Designing a minibinder against bacterial cytidylate kinase

The surface of bacterial cytidylate kinase that this binder covers is built mostly from helices and loops. One stretch is rich in tryptophan, tyrosine and other nonpolar side chains. Another is a pocket lined with arginines beside a glycine-rich loop, bordered by helices that mix polar and nonpolar residues.

Target sequence: MNKNEKFVITINREVGSGGRTVGRKLAEKLGVKYCDKSVINGLTQRFGLSVEKIEEIKAQKKTWWNEITTYYNTLVNSASLPMEAEVKLDNASLFETEKRILLELAEQTSCVVAGRTGFMVFRDHPNRINVFIQASTAHRIQRIMRRQNVNEQEARNIIAQLDASRETYIKKFEDTSRYDTRNYQLVISMDGLTEDDAVDIILDYINRTSK

The binder has 73 residues, with four strands followed by two helices.

Starting binder sequence: GEIIRKGDLEVDIVNEVRVIIRFQGKEYLFVAPKEDKREELRRQIALLLKLKSAESKEALIDNMLEVINEDAD

A model of the two together, with the target as the first chain:
């Protein structure tokens, strides 16, 4: 990797491993942009609603029923004609939108990209490092219980849902597994490590491989 | 506890931070302790209820799982 030119570091992970936190801290230490799925969704998925309209709805009475009903009625009334929104929400369209935004970002600046798609999007990028962050089931359960205030069974359900979803998602686009170590330059198990430890390991890898 | 039913979707608002979406015999648990994630989830549920095709509903549920539960990372 050439640290003196625009670079991309991707962080894929198992849910509950701390990989998103590692990605954010790494970007801060490198002084580069950080991007994850929440950032992309904030840029792209207002569903035809203006920022002003979203803020107006958020200011109203905030029962789940009232807010959902207000959004639903607003979407039906404001985005219904022409009906392009009805057709374009599928996995392929969402992936292509995400890919375009990530490629545009990487052309403009060095960045750290956390998420399930970055290793695919940047596979052939000449100045990239793909990282996978994993942990034991026990580590993941304890972290999820703490971070989301859930019991062990709920944590196990979240793990099962996301493990299945992330594996199935990749198969829609490529004949690979997210667990194929050949997708990554570095795989880190978080057992016995802090997120700061993982950041230091990645920084050391960058320093040793930079020219 | 409220339950919203539309077609083949059931949205079970279990409490202030927990929602279960049931679709095609599967249950999807969403836990959103942060208010910005709850607001995002409510907006995405409204869109989900508007969608007509099973493919679009599956794609949105998958996107919701990745966005809402990712904060556990």
């Amino acid at each position: 990797m050439n640290k003196n030119e625009k670079f991309v570091i991707t962080i894929n992970r198992e849910v509950g491993s701390g990989g998103r936190t590692v990605g954010r801290k790494l970007a801060e230490k490198l002084g580069v942009k950080y991007c994850d799925k929440s950032v992309i969704n904030g840029l792209t998925q207002r569903f035809g609603l203006s920022v002003e309209k979203i803020e107006e709805i958020k200011a109203q009475k905030k029962t789940w029923w009232n807010e959902i009903t207000t959004y639903y009625n607003t979407l039906v009334n404001s985005a219904s004609l022409p009906m392009e929104a009805e057709v374009k929400l599928d996995n392929a369209s969402l992936f292509e939108t995400e890919k375009r935004i990530l490629l545009e970002l990487a052309e403009q600046t060095s960045c750290v990209v956390a998420g399930r798609t970055g290793f695919m999007v940047f596979r052939d990028h000449p100045n990239r490092i793909n990282v996978f962050i994993q942990a034991s089931t026990a580590h993941r359960i304890q972290r999820i219980m703490r971070r989301q205030n859930v019991n062990e069974q709920e944590a196990r359900n979240i793990i099962a849902q996301l493990d299945a979803s992330r594996e199935t998602y990749i198969k829609k686009f490529e004949d690979t597994s997210r667990y194929d170590t050949r997708n990554y330059q570095l795989v880190i198990s978080m057992d016995g490590l802090t997120e700061d430890d993982a950041v230091d390991i990645i920084l050391d890898y960058i320093n040793r491989t930079s020219k | 506890g409220e339950i919203i039913r539309k077609g083949d979707l059931e949205v079970d608002i279990v409490n202030e931070v927990r929602v279960i979406i049931r679709f095609q015999g599967k249950e999807y648990l969403f836990v959103a302790p942060k208010e910005d994630k709850r607001e995002e989830l409510r907006r995405q549920i409204a869109l989900l209820l508007k969608l007509k095709s099973a493919e679009s509903k599956e794609a949105l549920i998958d996107n919701m799982l990745e966005v809402i539960n990712e904060d556990a990372d």

All structures and outcomes here come from computational prediction rather than measurement, so real binding may differ. Each mutant is made from the running best, initially the starting design, and compared with it. Changes always refer to binder residues.

Problem: What does E55D, which shortens an acidic side chain early in the second helix, do to the design?

Solution: It gives a better predicted binder and becomes the running best. The glutamate rests against target D90, placing like charges together, whereas the aspartate only grazes target L89. Easing that repulsion may help, although contacts also change elsewhere: binder N63 gains a hydrogen bond to target N41, while binder I4 and I13 lose packing around the target's tryptophans.

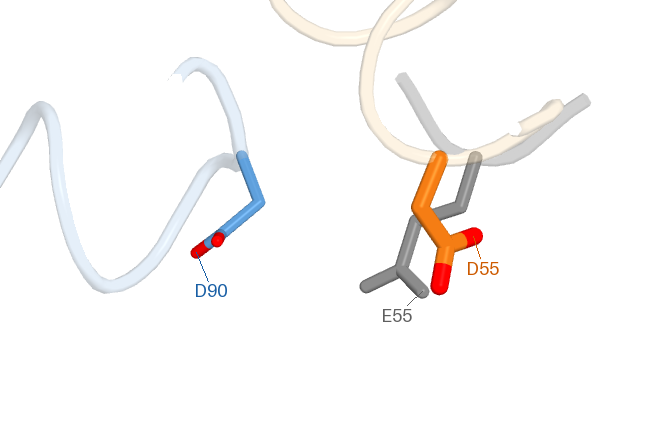
E55D beside target D90, with the old side chain in gray, the new one in orange and the target's residues in blue. These views use one predicted model apiece and draw its polar contacts as dashes; only those that persist from model to model count as bonds in the text.

Problem: How does A59N fare, putting a polar amide one turn along the same helix?

Solution: This mutant is a poorer predicted binder. The alanine fits against target D90 and N91, while the asparagine merely brushes target L94 and K172. A methyl group seems to suit this spot better than a larger side chain.

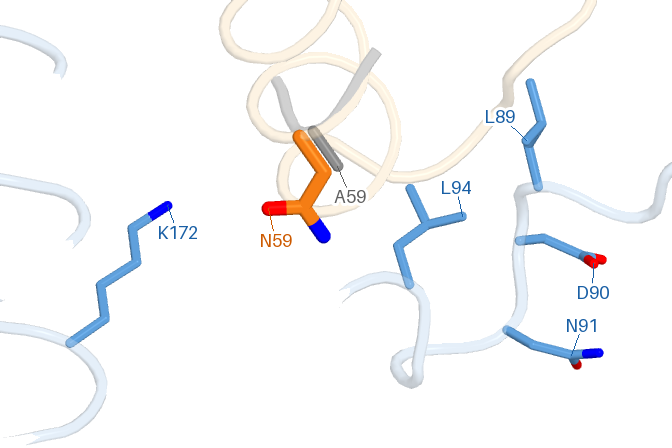
A59N with target L89, D90, N91, L94 and K172.

Problem: What follows from pairing Q44N in the first helix with V67D in the second?

Solution: The pair makes a poorer predicted binder. Shortening the glutamine removes its hydrogen bond to target Q45. The valine lies against target K37 and N41, but the aspartate hardly reaches target S38 and N41. Either loss could matter, and the mutant cannot separate them.

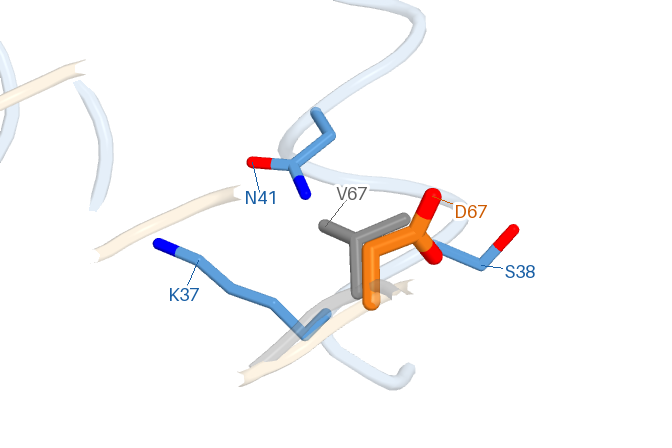
V67D with target K37, S38 and N41.

Problem: How does A59I fare, placing a branched nonpolar side chain in the second helix?

Solution: The result is a poorer predicted binder. Isoleucine keeps the contacts with target D90 and N91 and adds target L89, but the binder shifts and loses hydrogen bonds to target Q45 and S165. Taken with A59N, this suggests that there is little room for bulk here, whether polar or nonpolar.

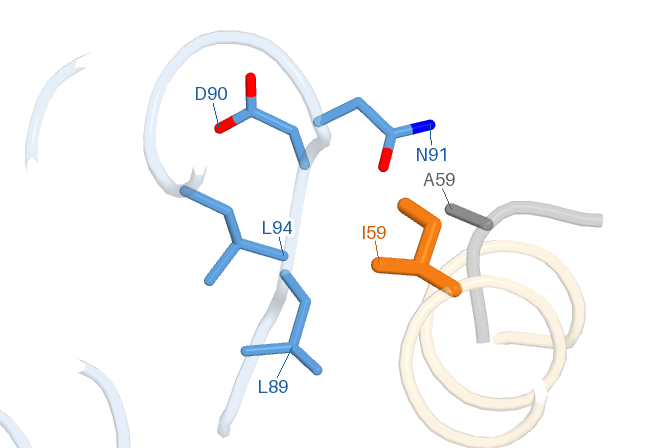
A59I with target L89, D90, N91 and L94.

Problem: What happens when E66R reverses a charge in the second helix?

Solution: The design becomes a far poorer predicted binder. The glutamate forms salt bridges with target R13, R116 and R166. Arginine finds a hydrogen bond to target S38 and a salt bridge to target E98, but it brings positive charge close to target R116, and the binder moves. The new partners apparently cannot make up for taking an acid out of an arginine cluster.

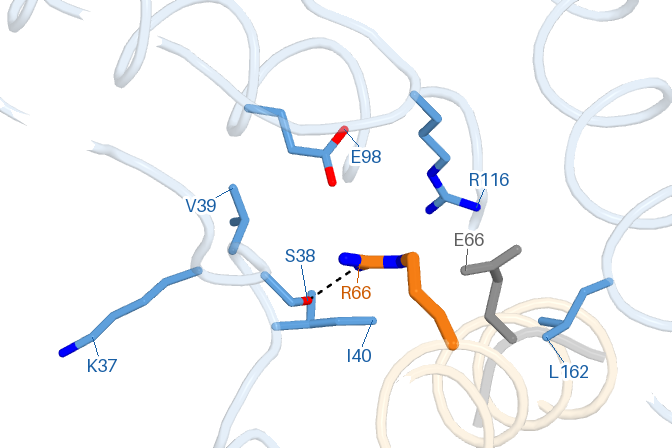
E66R among target residues including S38, E98 and R116.

Problem: What do S56N and L60K, both in the second helix, do together?

Solution: They yield a far poorer predicted binder. The serine's hydrogen bond to the backbone of target L89 gives way to one from asparagine to the backbone of target D90. Lysine hydrogen-bonds to target Q45, which the leucine only skims, while binder Q44 loses its bond to that residue. Binder V31 also loses a backbone hydrogen bond to target Q148. These exchanges do not readily explain so large a drop.

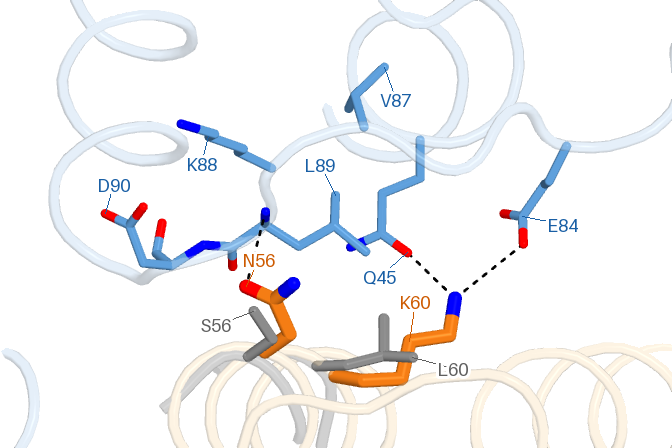
S56N and L60K with target residues including Q45, L89 and D90.

Problem: How does the second helix take S56M combined with E66D?

Solution: This is a far poorer predicted binder. Methionine cannot make the serine's hydrogen bond to the backbone of target L89 and scarcely meets that residue. Aspartate keeps the salt bridge to target R166 but loses those to target R13 and R116. Reach may therefore matter as well as charge at position 66, though the change at 56 could share the blame.

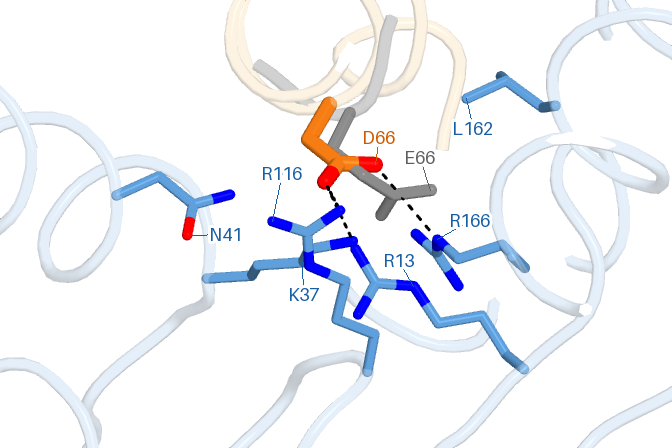
E66D with target residues including R13, R116 and R166.

Problem: What comes of P33V, in the loop before the first helix, together with D71H, late in the second?

Solution: A poorer predicted binder results. Valine sits against target Q148 much as proline does. Histidine retains the backbone hydrogen bond to target R147 but gives up the aspartate's salt bridge to target R20. That lost pairing is a plausible cause, as is a looser loop without its proline.

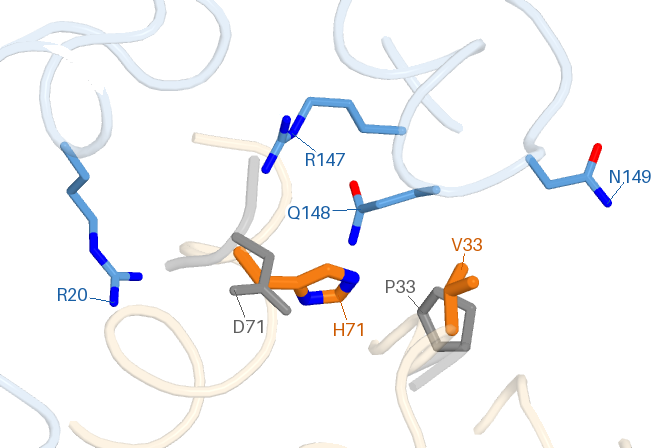
D71H and P33V with target R20, R147, Q148 and N149.

Problem: What is the effect of D73N, which turns the binder's last side chain from an acid into an amide?

Solution: The mutant is a poorer predicted binder. The aspartate forms salt bridges with target R13 and R166 and a hydrogen bond to the backbone of target G16. Asparagine still touches target R20 and hydrogen-bonds to target R166, but the salt bridges and the G16 bond disappear. Since the shapes are so similar, the charge is probably what counts.

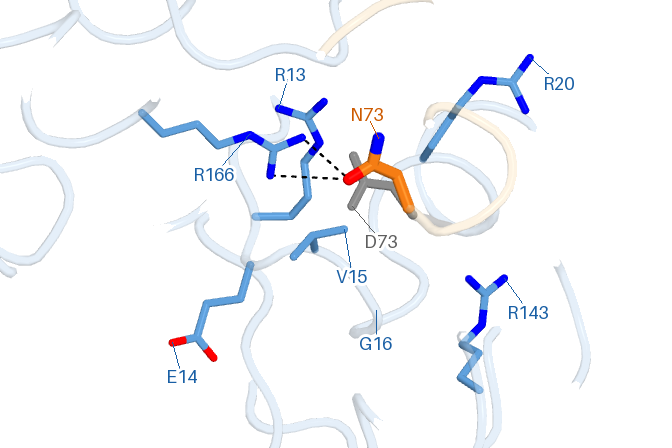
D73N with target residues including R13, G16, R20 and R166.

Problem: What about N69D, which turns an amide in the second helix into an acid?

Solution: It makes a poorer predicted binder. The asparagine hydrogen-bonds to target Q148 and rests on target L162. Aspartate trades that bond for salt bridges with target R13 and R166, but binder E66 loses its own bridge to R13. The new acid may simply compete for arginines that already have partners.

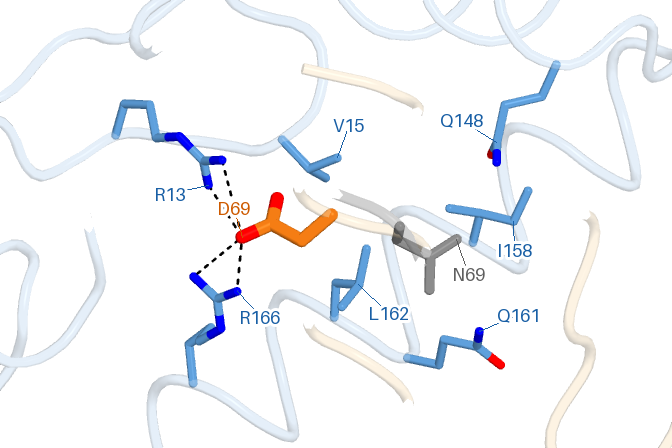
N69D with target residues including R13, Q148, L162 and R166.

Problem: How does the design respond to D73K, a positive side chain at the end of the chain?

Solution: It becomes a poorer predicted binder. The aspartate's salt bridges to target R13 and R166 vanish, and the lysine makes only backbone hydrogen bonds, to target T21 and R147. As with D73N, the likely lesson is that this arginine-lined pocket prefers an acid.

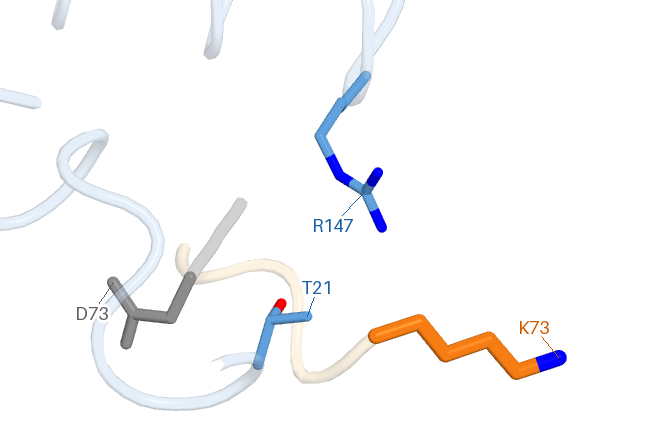
D73K with target T21 and R147, the old binder overlaid on the new pose.

Problem: What does N69Y do by bringing an aromatic ring into the second helix?

Solution: It produces a better predicted binder and joins E55D in the running best. Tyrosine gives up the asparagine's hydrogen bond to target Q148 and instead lies across target Q148, I158 and L162. A broad ring probably covers this largely nonpolar patch better than a small amide or acid can.

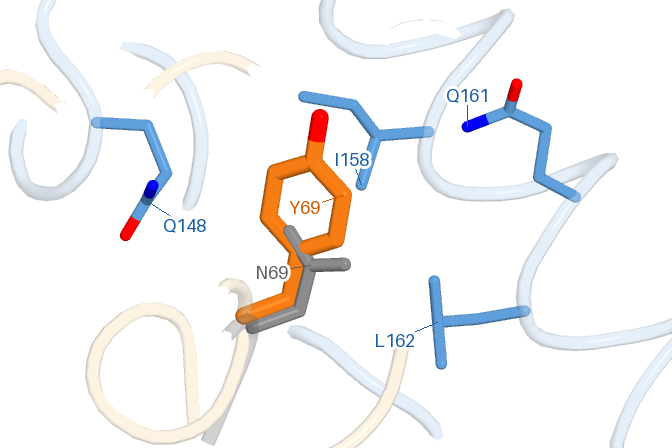
N69Y with target Q148, I158, Q161 and L162.

Problem: How does E66L fare, replacing an acid in the second helix with a nonpolar side chain?

Solution: This change gives a poorer predicted binder. Leucine preserves the glutamate's packing against target R116 and R166 but cannot form its salt bridges to target R13 and R166. Packing alone appears insufficient, in keeping with the other replacements at this position.

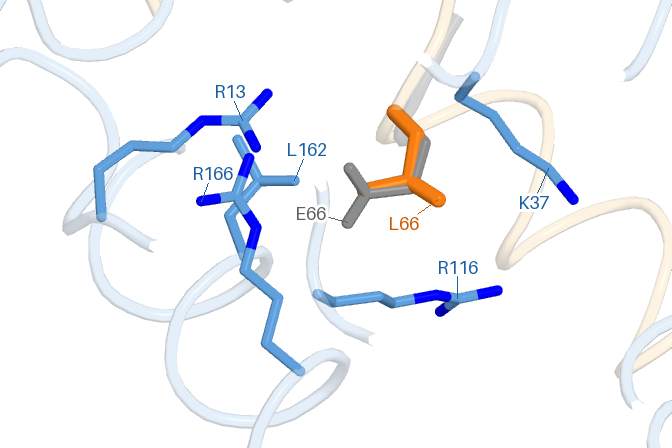
E66L with target residues including R13, R116 and R166.

Problem: What happens when L47F enlarges a nonpolar side chain in the first helix?

Solution: The mutant is about as good a predicted binder as the running best, which keeps its leucine. Both side chains touch target L89, and phenylalanine also reaches target M83. The added contact brings no clear benefit.

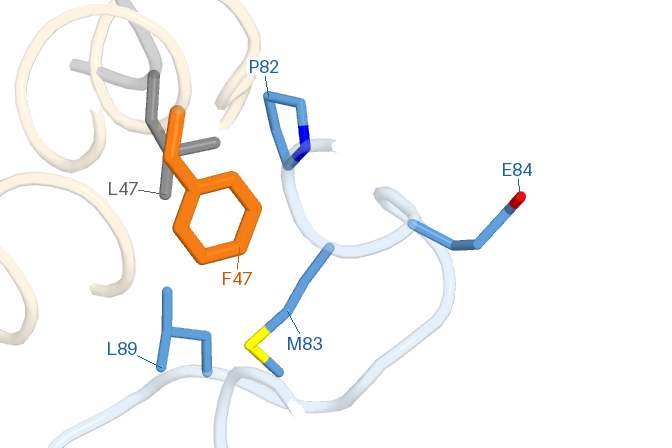
L47F with target P82, M83, E84 and L89.

Problem: What do Q44M in the first helix and D62F in the second do together?

Solution: They make a better predicted binder, and both enter the running best. By this stage the glutamine has no consistent target contact, and methionine only grazes target T44. The aspartate lightly brushes target N91, R116 and S165, whereas phenylalanine settles against target S165, T168 and Y169. The binder also shifts, bringing its E2 and I4 onto target W65. The ring's packing is a tempting explanation, but neither change is tested alone, so the credit stays with the pair.

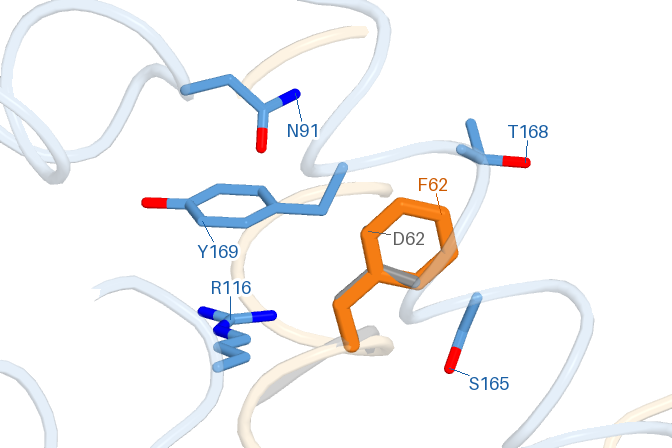
D62F with target N91, R116, S165, T168 and Y169, the old binder overlaid on the new pose.

Problem: What is the effect of N15D, which adds a negative charge to the second strand?

Solution: It leaves a comparable predicted binder and is not carried forward. Asparagine and aspartate alike make only glancing contact with target W64, so this position probably lies too far toward the edge for the swap to matter.

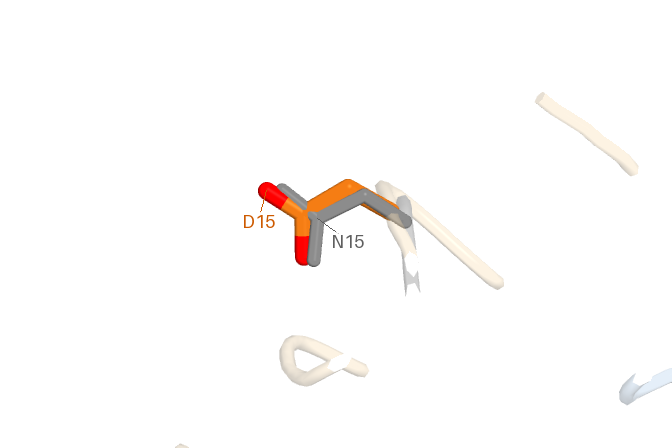
N15D, with no target residue near enough to be drawn.

The best design overall carries Q44M, E55D, D62F and N69Y. It is a far better predicted binder than the starting design, and its interface is modelled with confidence.

Final binder sequence: GEIIRKGDLEVDIVNEVRVIIRFQGKEYLFVAPKEDKREELRRMIALLLKLKSADSKEALIFNMLEVIYEDAD

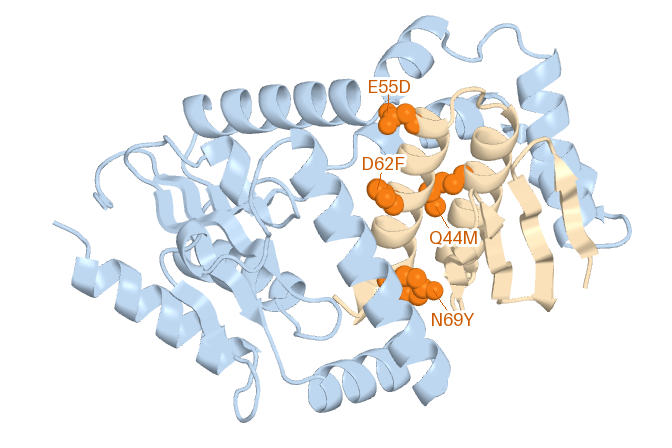
The whole final complex, with the target in pale blue, the binder in pale orange and the side chains that differ from the start as orange spheres.

Against this target, the predictions favor well-placed acids facing the arginine pocket. Binder E66 and D73 pair with target R13 and R166, and binder E70 pairs with target R20. Beside the pocket they favor aromatic rings: tyrosine at binder position 69 over target I158 and L162, and phenylalanine at 62 against target T168 and Y169, the latter supported only in company with methionine at 44.

Near target D90 and N91, the predictions favor short side chains, with alanine at binder position 59 and aspartate at 55, although that aspartate again lies close to D90 in the final model. On the aromatic stretch, binder I4, I13, V19, L41, I45, A46 and L49 provide nonpolar cover for target W64, W65, I68, Y71 and Y72, and binder R42 pairs with target E67, though no mutant tests these positions.

The predictions count against neutralizing or reversing the charge at binder positions 66 and 73, adding another acid at 69, and adding bulk at 59. Replacing binder S56, V67 or D71 also calls for caution, though that evidence comes only from paired changes.